Changing a minibinder against the bacterial cAMP receptor protein

The target is the bacterial cAMP receptor protein.

Target sequence: MDKLAAVRETTFFRGLPDDQLAKLADLAVIKRYDKGETLFLADVPADGFYSPITGRVKVFRTSPAGKEQILHVFGPGEAVGEVPVFEGGTFPAQCEAVEPCEALFFARGGFRDILRDDPDLAMRMMAMLSQRLRILVNKIDDLSLKETPARVAAHLLLLRSSTDSDTFRLDLPKGQIALYLGTIQETLSRIFKRFTEEGLIDIKGREITILDMDRLRELADEGR

Starting binder sequence: SNDDEIYYELRLLIQLFKILGSRTGTEAFRFAMAFFSDSELRIVLSALERIRREHDFDDEDRDIAKQFKRIIEQILEEEERR

Predicted structure:
């Protein structure tokens, strides 16, 4: 019902701060579909993308023989059709509601305008798209996101390397750092708490002091 | 295939770079790549090298891919000094 809440629950936008979610909510339009109604047709210009709020939609192609080949079924919070929004072009397949559905719609032009006019949002979108790339790369590299404490340690050492001090400030809110590290804020907070309890760091708000550099470096290097 | 998906994501990143402009796009990409491990960065670098040979990318896209390569190479050089 509330557009802002629906936008926050969209997997593609999860973790964005409220002010940026509000800009996306202002752009978003709630559209309603009965069972069997078409959201978009194959091979037409992609005018925007959708994220179901309620109900499910199917994405499919029809064979030359007229048989439907379902590629995927999307539920609440799962963006569909977003690929052509960035790339420019046409929808590669058709999308249809399999039951009564409400969906957010994000018009392509307005979405691209928001990114152009808000560099901070655009930077966060770059990070989110890069994290999707990282997931694909991890499938090849055998390294995995299960090394989250090591990644947190490496991030702190990177921040420290830009200063002459073992005491420095976090460059982003915890929610954004968690996103970049492929985790959630709760997990990041637990790792910070563990590092504090183990005597690796001290934390006051966004201020970090490294207490045991050798142990922190050892932890960051465990993926090698 | 995983290669096709990686190229697809790189195409999206290139298009976002065009929207942001060179300065902001460079800062955004550098920040994002700083979270990647050395082995992850080398896989991305390999994929970027192949973009020069792809018919689907225009001259501007290839120039941006070259900028992405330079950024990654700088990050890898910094990691070697640690």
């Amino acid at each position: 019902m509330d557009k802002l809440a629906a936008v926050r629950e969209t997997t593609f936008f999860r973790g964005l701060p409220d002010d940026q979610l509000a800009k996306l909510a202002d752009l978003a339009v709630i559209k309603r579909y009965d069972k069997g109604e078409t959201l978009f047709l194959a091979d037409v210009p992609a005018d925007g993308f959708y994220s179901p709020i309620t109900g499910r939609v199917k994405v499919f192609r029809t064979s030359p023989a007229g048989k439907e080949q379902i590629l995927h079924v999307f539920g609440p919070g799962e963006a569909v059709g977003e690929v052509p929004v960035f790339e420019g072009g046409t929808f590669p397949a058709q999308c249809e509601a399999v039951e009564p559905c409400e969906a957010l719609f994000f018009a392509r032009g307005g979405f691209r305008d928001i990114l152009r006019d808000d560099p901070d949002l655009a930077m966060r979108m770059m990070a989110m798209l890069s994290q999707r790339l990282r997931i694909l790369v991890n499938k090849i590299d055998d390294l995995s996101l299960k090394e989250t404490p090591a990644r947190v340690a490496a991030h702190l050492l990177l921040l420290r390397s830009s200063t002459d001090s073992d005491t420095f400030r976090l460059d982003l809110p915890k929610g954004q750092i968690a996103l970049y590290l492929g985790t959630i804020q709760e997990t990041l907070s637990r790792i910070f708490k563990r590092f504090t309890e183990e005597g690796l760091i001290d934390i006051k708000g966004r201020e970090i002091t490294i207490l045991d550099m050798d142990r922190l470096r050892e932890l960051a290097d465990e993926g090698r | 295939s995983n290669d096709d998906e990686i190229y697809y994501e790189l195409r999206l990143l290139i298009q976002l770079f065009k929207i942001l402009g060179s300065r902001t796009g460079t800062e955004a990409f550098r920040f994002a790549m700083a979270f990647f491990s050395d082995s992850e960065l080398r896989i991305v670098l390999s994929a970027l090298e192949r973009i020069r040979r792809e018919h689907d990318f225009d001259d501007e896209d290839r120039d941006i891919a070259k900028q992405f390569k330079r950024i990654i190479e700088q990050i890898l050089e910094e990691e070697e000094r640690r």

All structures and binding outcomes here come from computer prediction, not from measurement.

N2I+E9V, when placed in the starting design, shifts predicted binding favorably. Both changes are in the binder's first helix. N2 only grazes target K139, whereas isoleucine rests against target L136, K139 and I140. Valine gives up E9's salt bridge to target R132 but still touches R132 and L133, and adds L129. This largely greasy stretch of the target probably prefers nonpolar partners, though either change could be responsible. The mutant becomes the working design.

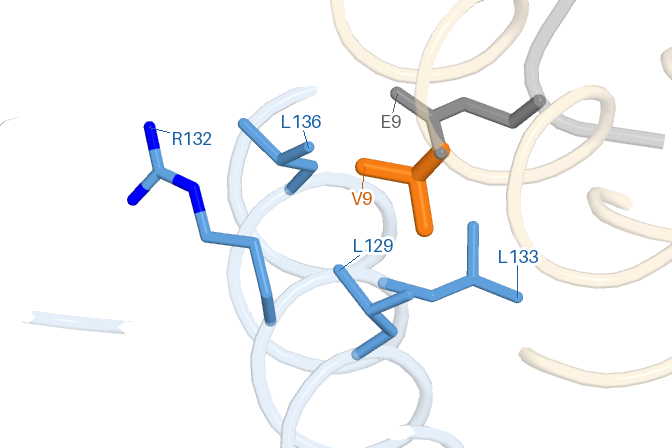
E9V beside target L129, R132, L133 and L136, with the old side chain gray, the new one orange and target residues blue. Throughout, dashed lines are the polar contacts of just the one model drawn; some don't hold up in repeat predictions, and the text doesn't count them.

In silico, R11N+L16A should lower affinity for the target. Binder R11 forms a salt bridge with target E87, which asparagine replaces with a neutral hydrogen bond. Binder L16 sits among target F86, A122, M125 and M126, while alanine only just reaches M126. Lost charge pairing and an underfilled hydrophobic pocket are both plausible causes. Neither change is kept.

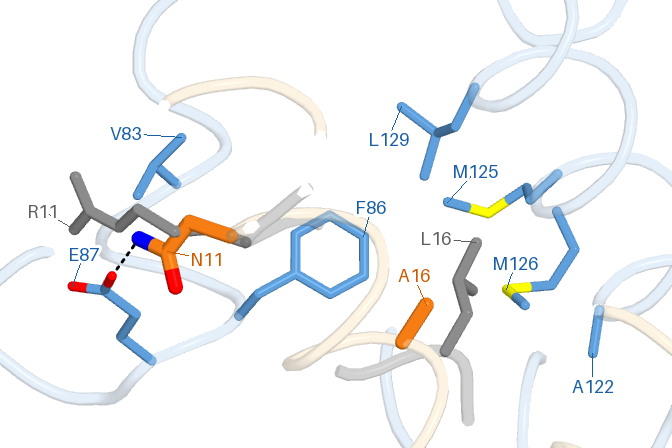
R11N and L16A with target V83, F86, E87, A122, M125, M126 and L129.

L12F+L13A leaves the binder's predicted hold much looser than in the working design. In the middle of the first helix, L12 lies against target E82, V83, F86 and L129. Phenylalanine trades V83 for M125, suggesting that the ring sits differently. Next door, alanine keeps only a faint trace of L13's contact with target M126 and L129. Extra bulk at one position apparently cannot make up for a gap at the other, and it may do harm itself. Both leucines stay.

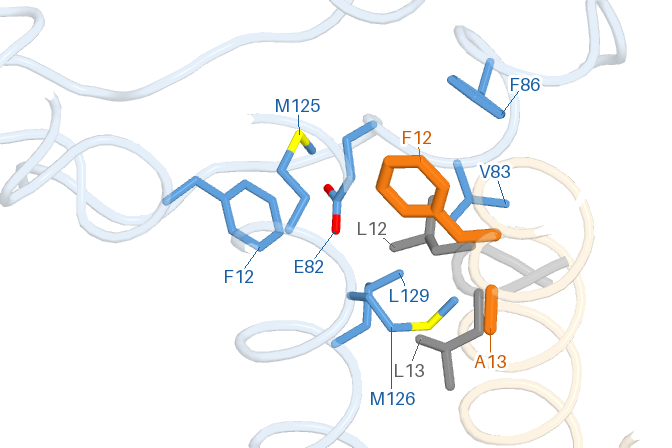
L12F and L13A with target F12, E82, V83, F86, M125, M126 and L129.

Grafting L16M+F29W onto the working design leaves its modelled grip about the same. Methionine still meets target F86 and M126, and picks up L115 in place of A122 and M125, so a flexible nonpolar chain seems an adequate substitute. On the second helix, F29 only brushes target M126, while tryptophan leans on both M126 and L133. That added contact brings no net gain, and the pair is not adopted.

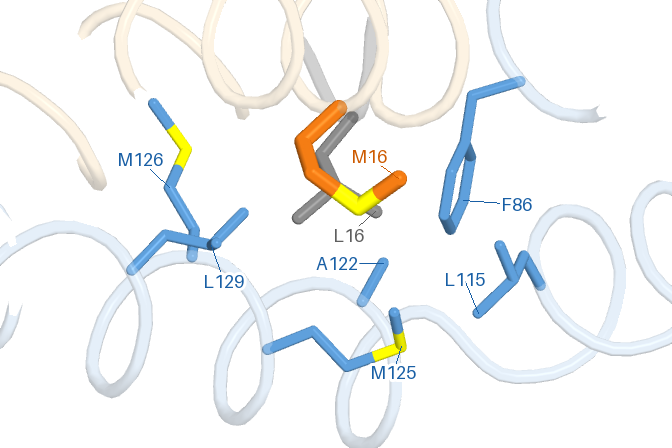
L16M with target F86, L115, A122, M125, M126 and L129.

In the modelled complex, the L16I mutant binds about as favorably as the working design. Isoleucine retains target F86, A122 and M126 and lets go of M125. As a lone change, it gives good evidence that this pocket accepts another hydrophobic shape of the same size. L16 stays.

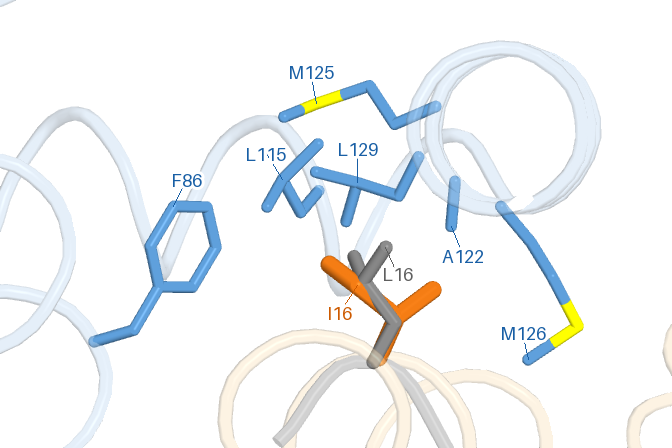
L16I with target F86, L115, A122, M125, M126 and L129.

Placed in the working design, L10F+T24Q moves predicted binding in a favorable direction. Binder position 10 touches target L133 as either leucine or phenylalanine. On the second helix, T24 contacts target M123, whereas glutamine merely skims P119. The ring might cover L133 better, and glutamine generally suits a helix better than threonine, but the contacts do not explain the gain or say which change supplies it. Both are carried forward.

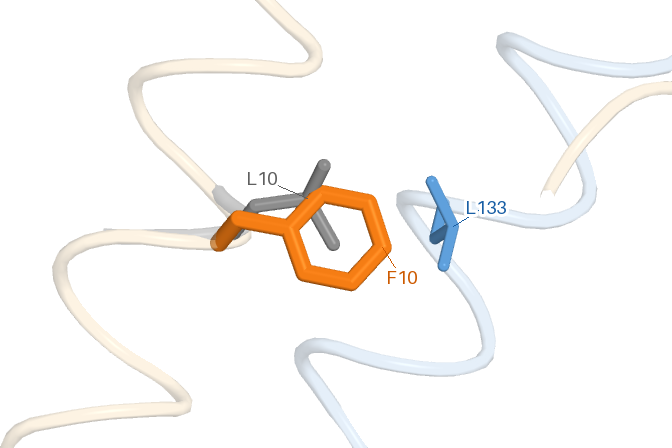
L10F with target L133.

L13M+A32N should make little difference to computed affinity. Methionine preserves binder L13's contacts with target M126 and L129 and extends to S130, plausibly doing the same hydrophobic job. On the second helix, A32 hardly reaches target S130, while asparagine settles against A127 and S130. The broader contact earns nothing overall, so the working design stands.

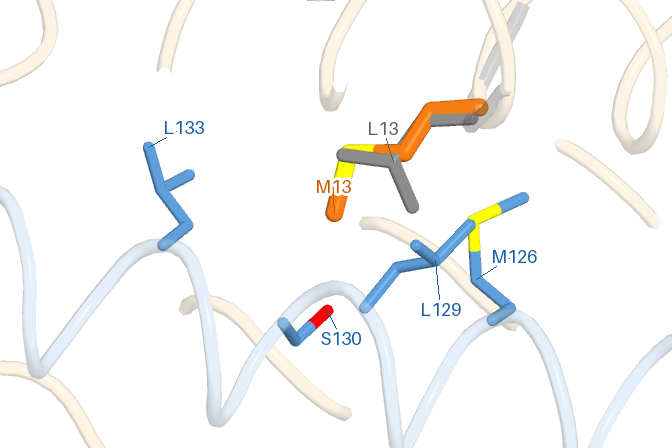
L13M with target M126, L129, S130 and L133.

Y8D makes the predicted hold on the target tighter than the working design's. Binder Y8, in the first helix, hydrogen-bonds to target E82 and lies against E82 and V83. Aspartate keeps only V83, while nearby binder R11 adds close contact with its salt-bridge partner, target E87. Removing the ring may let R11 settle, but that is a guess, and the contacts give no clear reason why an acid does better near an acidic patch. Y8D joins the working design.

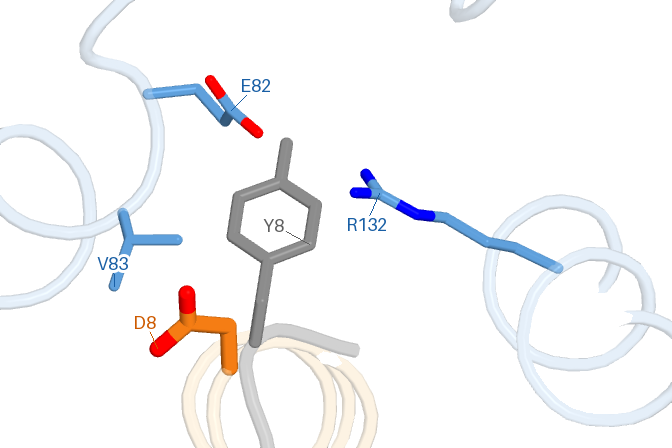
Y8D with target E82, V83 and R132.

Grafting I6V+F10P onto the working design loosens its predicted grip. Binder I6 spans target L133, L136 and I140, and the shorter valine reaches only I140. Proline at 10 still touches target L133, but it lacks the backbone NH needed for helical hydrogen bonding and may distort the first helix. Consistent with a small shift, binder V9 swaps target R132 for L133. Either change could be costly, and both are dropped.

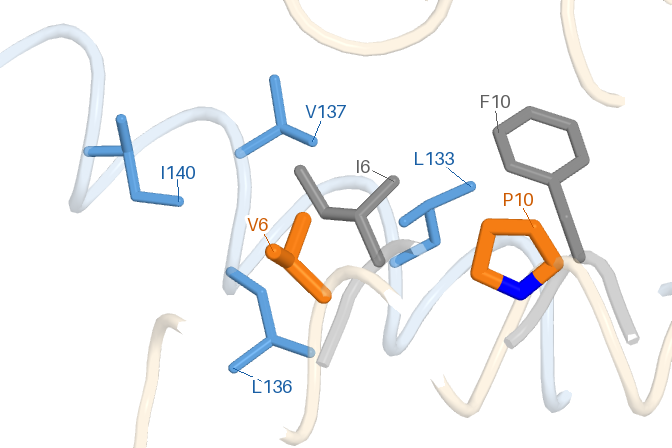
I6V and F10P with target L133, L136, V137 and I140.

In simulation, the A32L mutant binds about as well as the working design. Where alanine scarcely meets target S130, leucine contacts M126, A127 and S130, and binder A28 and F29 also come up against M126. Elsewhere, binder S39 gains a hydrogen bond to target E186, but binder E40 loses one to target N138 and binder I6 loses target I140. These may cancel, or position 32 may simply matter little. A32 stays.

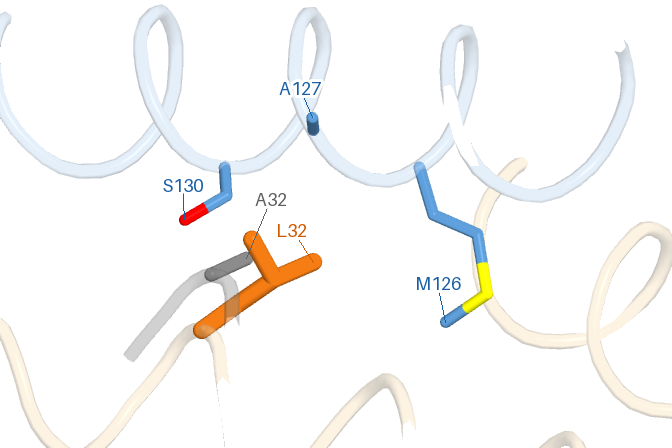
A32L with target M126, A127 and S130.

F29R+I43Q, introduced into the working design, shifts predicted binding sharply for the worse. F29 has only a glancing contact with target M126, and arginine finds no lasting partner. I43, on the third helix, sits firmly against target V137, I140 and D141, whereas glutamine just skirts V137, N138, D141 and I184. Losing that hydrophobic anchor is the more obvious explanation, although a charge at 29 could also disturb the binder's own fold. The pair is discarded.

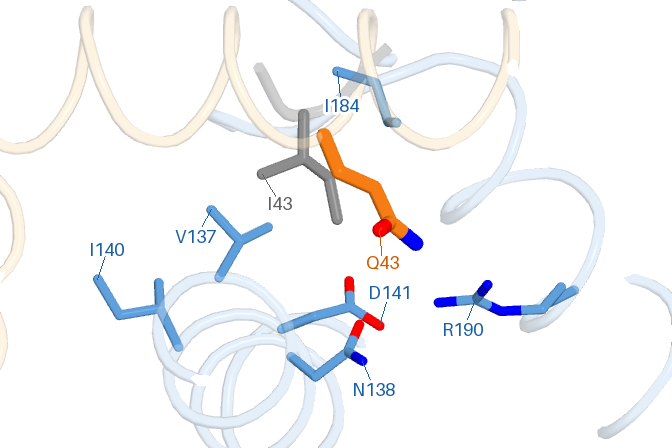
I43Q with target V137, N138, I140, D141, I184 and R190.

In silico, L12S+L16R should lower affinity greatly. In the working design, binder L12 nestles among target F12, E82, V83, F86 and L129, and binder L16 fills the adjoining pocket at F86, A122, M125 and M126. The mutant cannot be placed reliably on the target, so there are no new contacts to read. A small polar residue and a long charged one presumably suit this oily surface poorly. Neither is retained.

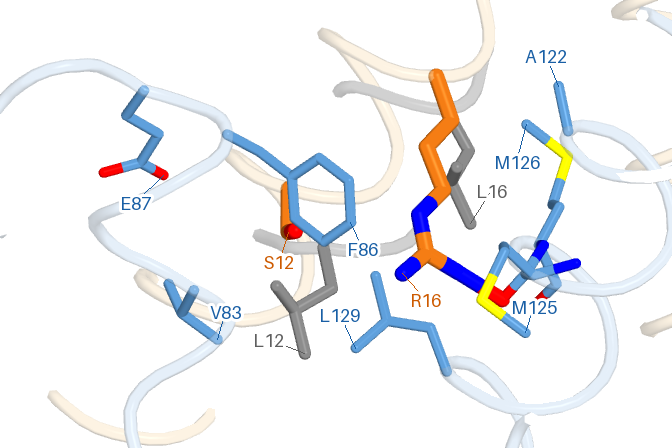
L12S and L16R with target V83, F86, E87, A122, M125, M126 and L129.

I19V+S39E leaves the modelled hold roughly as it is in the working design. Valine, late in the first helix, keeps I19's contact with target L115. On the third helix, S39 has no persistent partner, while glutamate forms a salt bridge with target R190 but also comes near the acidic D141 and E186. Attraction and repulsion may offset each other. The working design is unchanged.

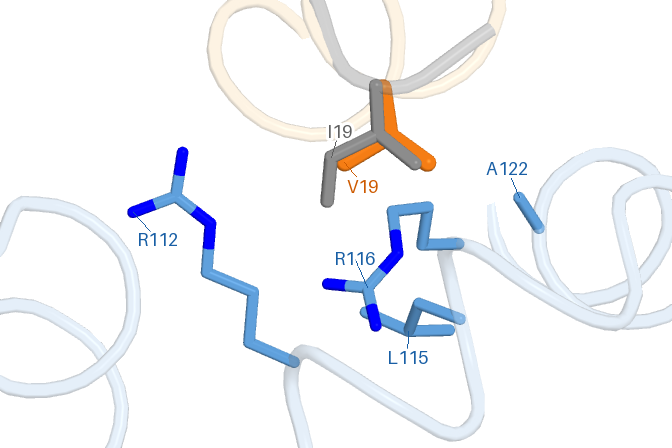
I19V with target R112, L115, R116 and A122.

Adding V44A+R70K to the working design leaves its predicted grip essentially unaltered. V44, on the third helix, touches target L133, and alanine has only a light contact with V137. Position 70, on the fourth helix, makes no stable target contact as arginine or lysine. V44 therefore looks dispensable, perhaps because binder I6 and F10 also cover L133. Neither change is taken up.

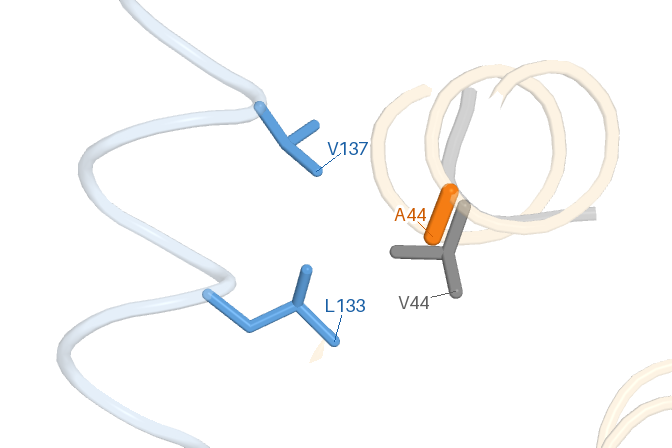
V44A with target L133 and V137.

In the computed complex, the R11L+L16V mutant binds less favorably than the working design. Leucine at 11 still touches target V83 and E87 but cannot form the salt bridge. Valine at 16 keeps target A122 and M126 and loses F86 and M125. As with R11N+L16A, the charge pair goes just as position 16 shrinks, so the two effects cannot be separated. R11 and L16 stay.

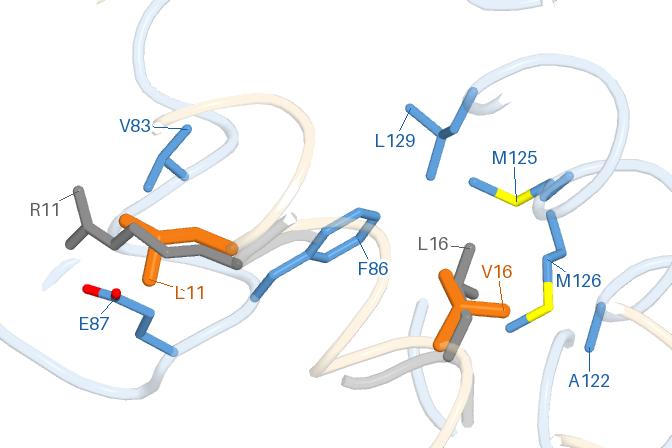
R11L and L16V with target V83, F86, E87, A122, M125, M126 and L129.

The best design overall carries N2I+Y8D+E9V+L10F+T24Q. It is predicted to bind far better than the starting design, with a confidently modelled interface.

Final binder sequence: SIDDEIYDVFRLLIQLFKILGSRQGTEAFRFAMAFFSDSELRIVLSALERIRREHDFDDEDRDIAKQFKRIIEQILEEEERR

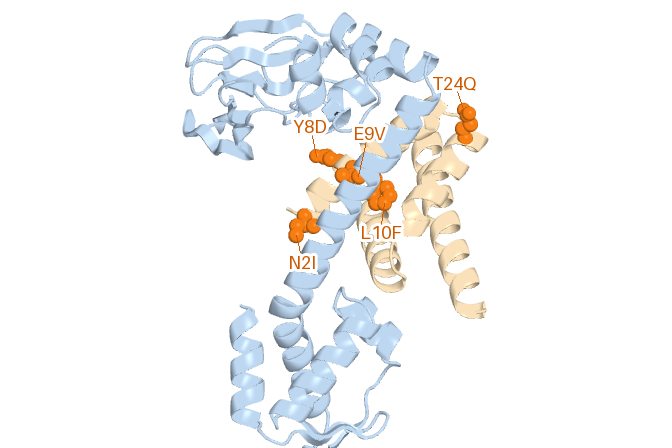
The whole final complex, with the target pale blue, the binder pale orange and side chains that differ from the start as orange spheres.

For this target, the predictions favor a long hydrophobic stripe on the binder's first helix. I2, I6, V9 and F10 cover the target surface from L129 to L143, while L12, L13 and L16 fill the region around target F86, M126 and L129. Leucine is the safest choice at 12. Methionine appears acceptable at 13, and isoleucine or methionine at 16. The predictions also favor keeping a nonpolar I43 against target V137 and I140, and R11 paired with target E87, although most of this evidence comes from paired changes. Aspartate beats tyrosine at 8 on its own. Binder F35, F36 and E40 engage the area around target R134, but their importance is untested.

The things to avoid, going by the predictions, are short or polar side chains at binder positions 12, 13, 16 and 43, a ring at 12 combined with a gap at 13, and proline at 10 combined with a shorter residue at 6. Extra contact from positions 29, 32 and 39 brings no net predicted benefit, and trimming 19 or 44 appears to cost little.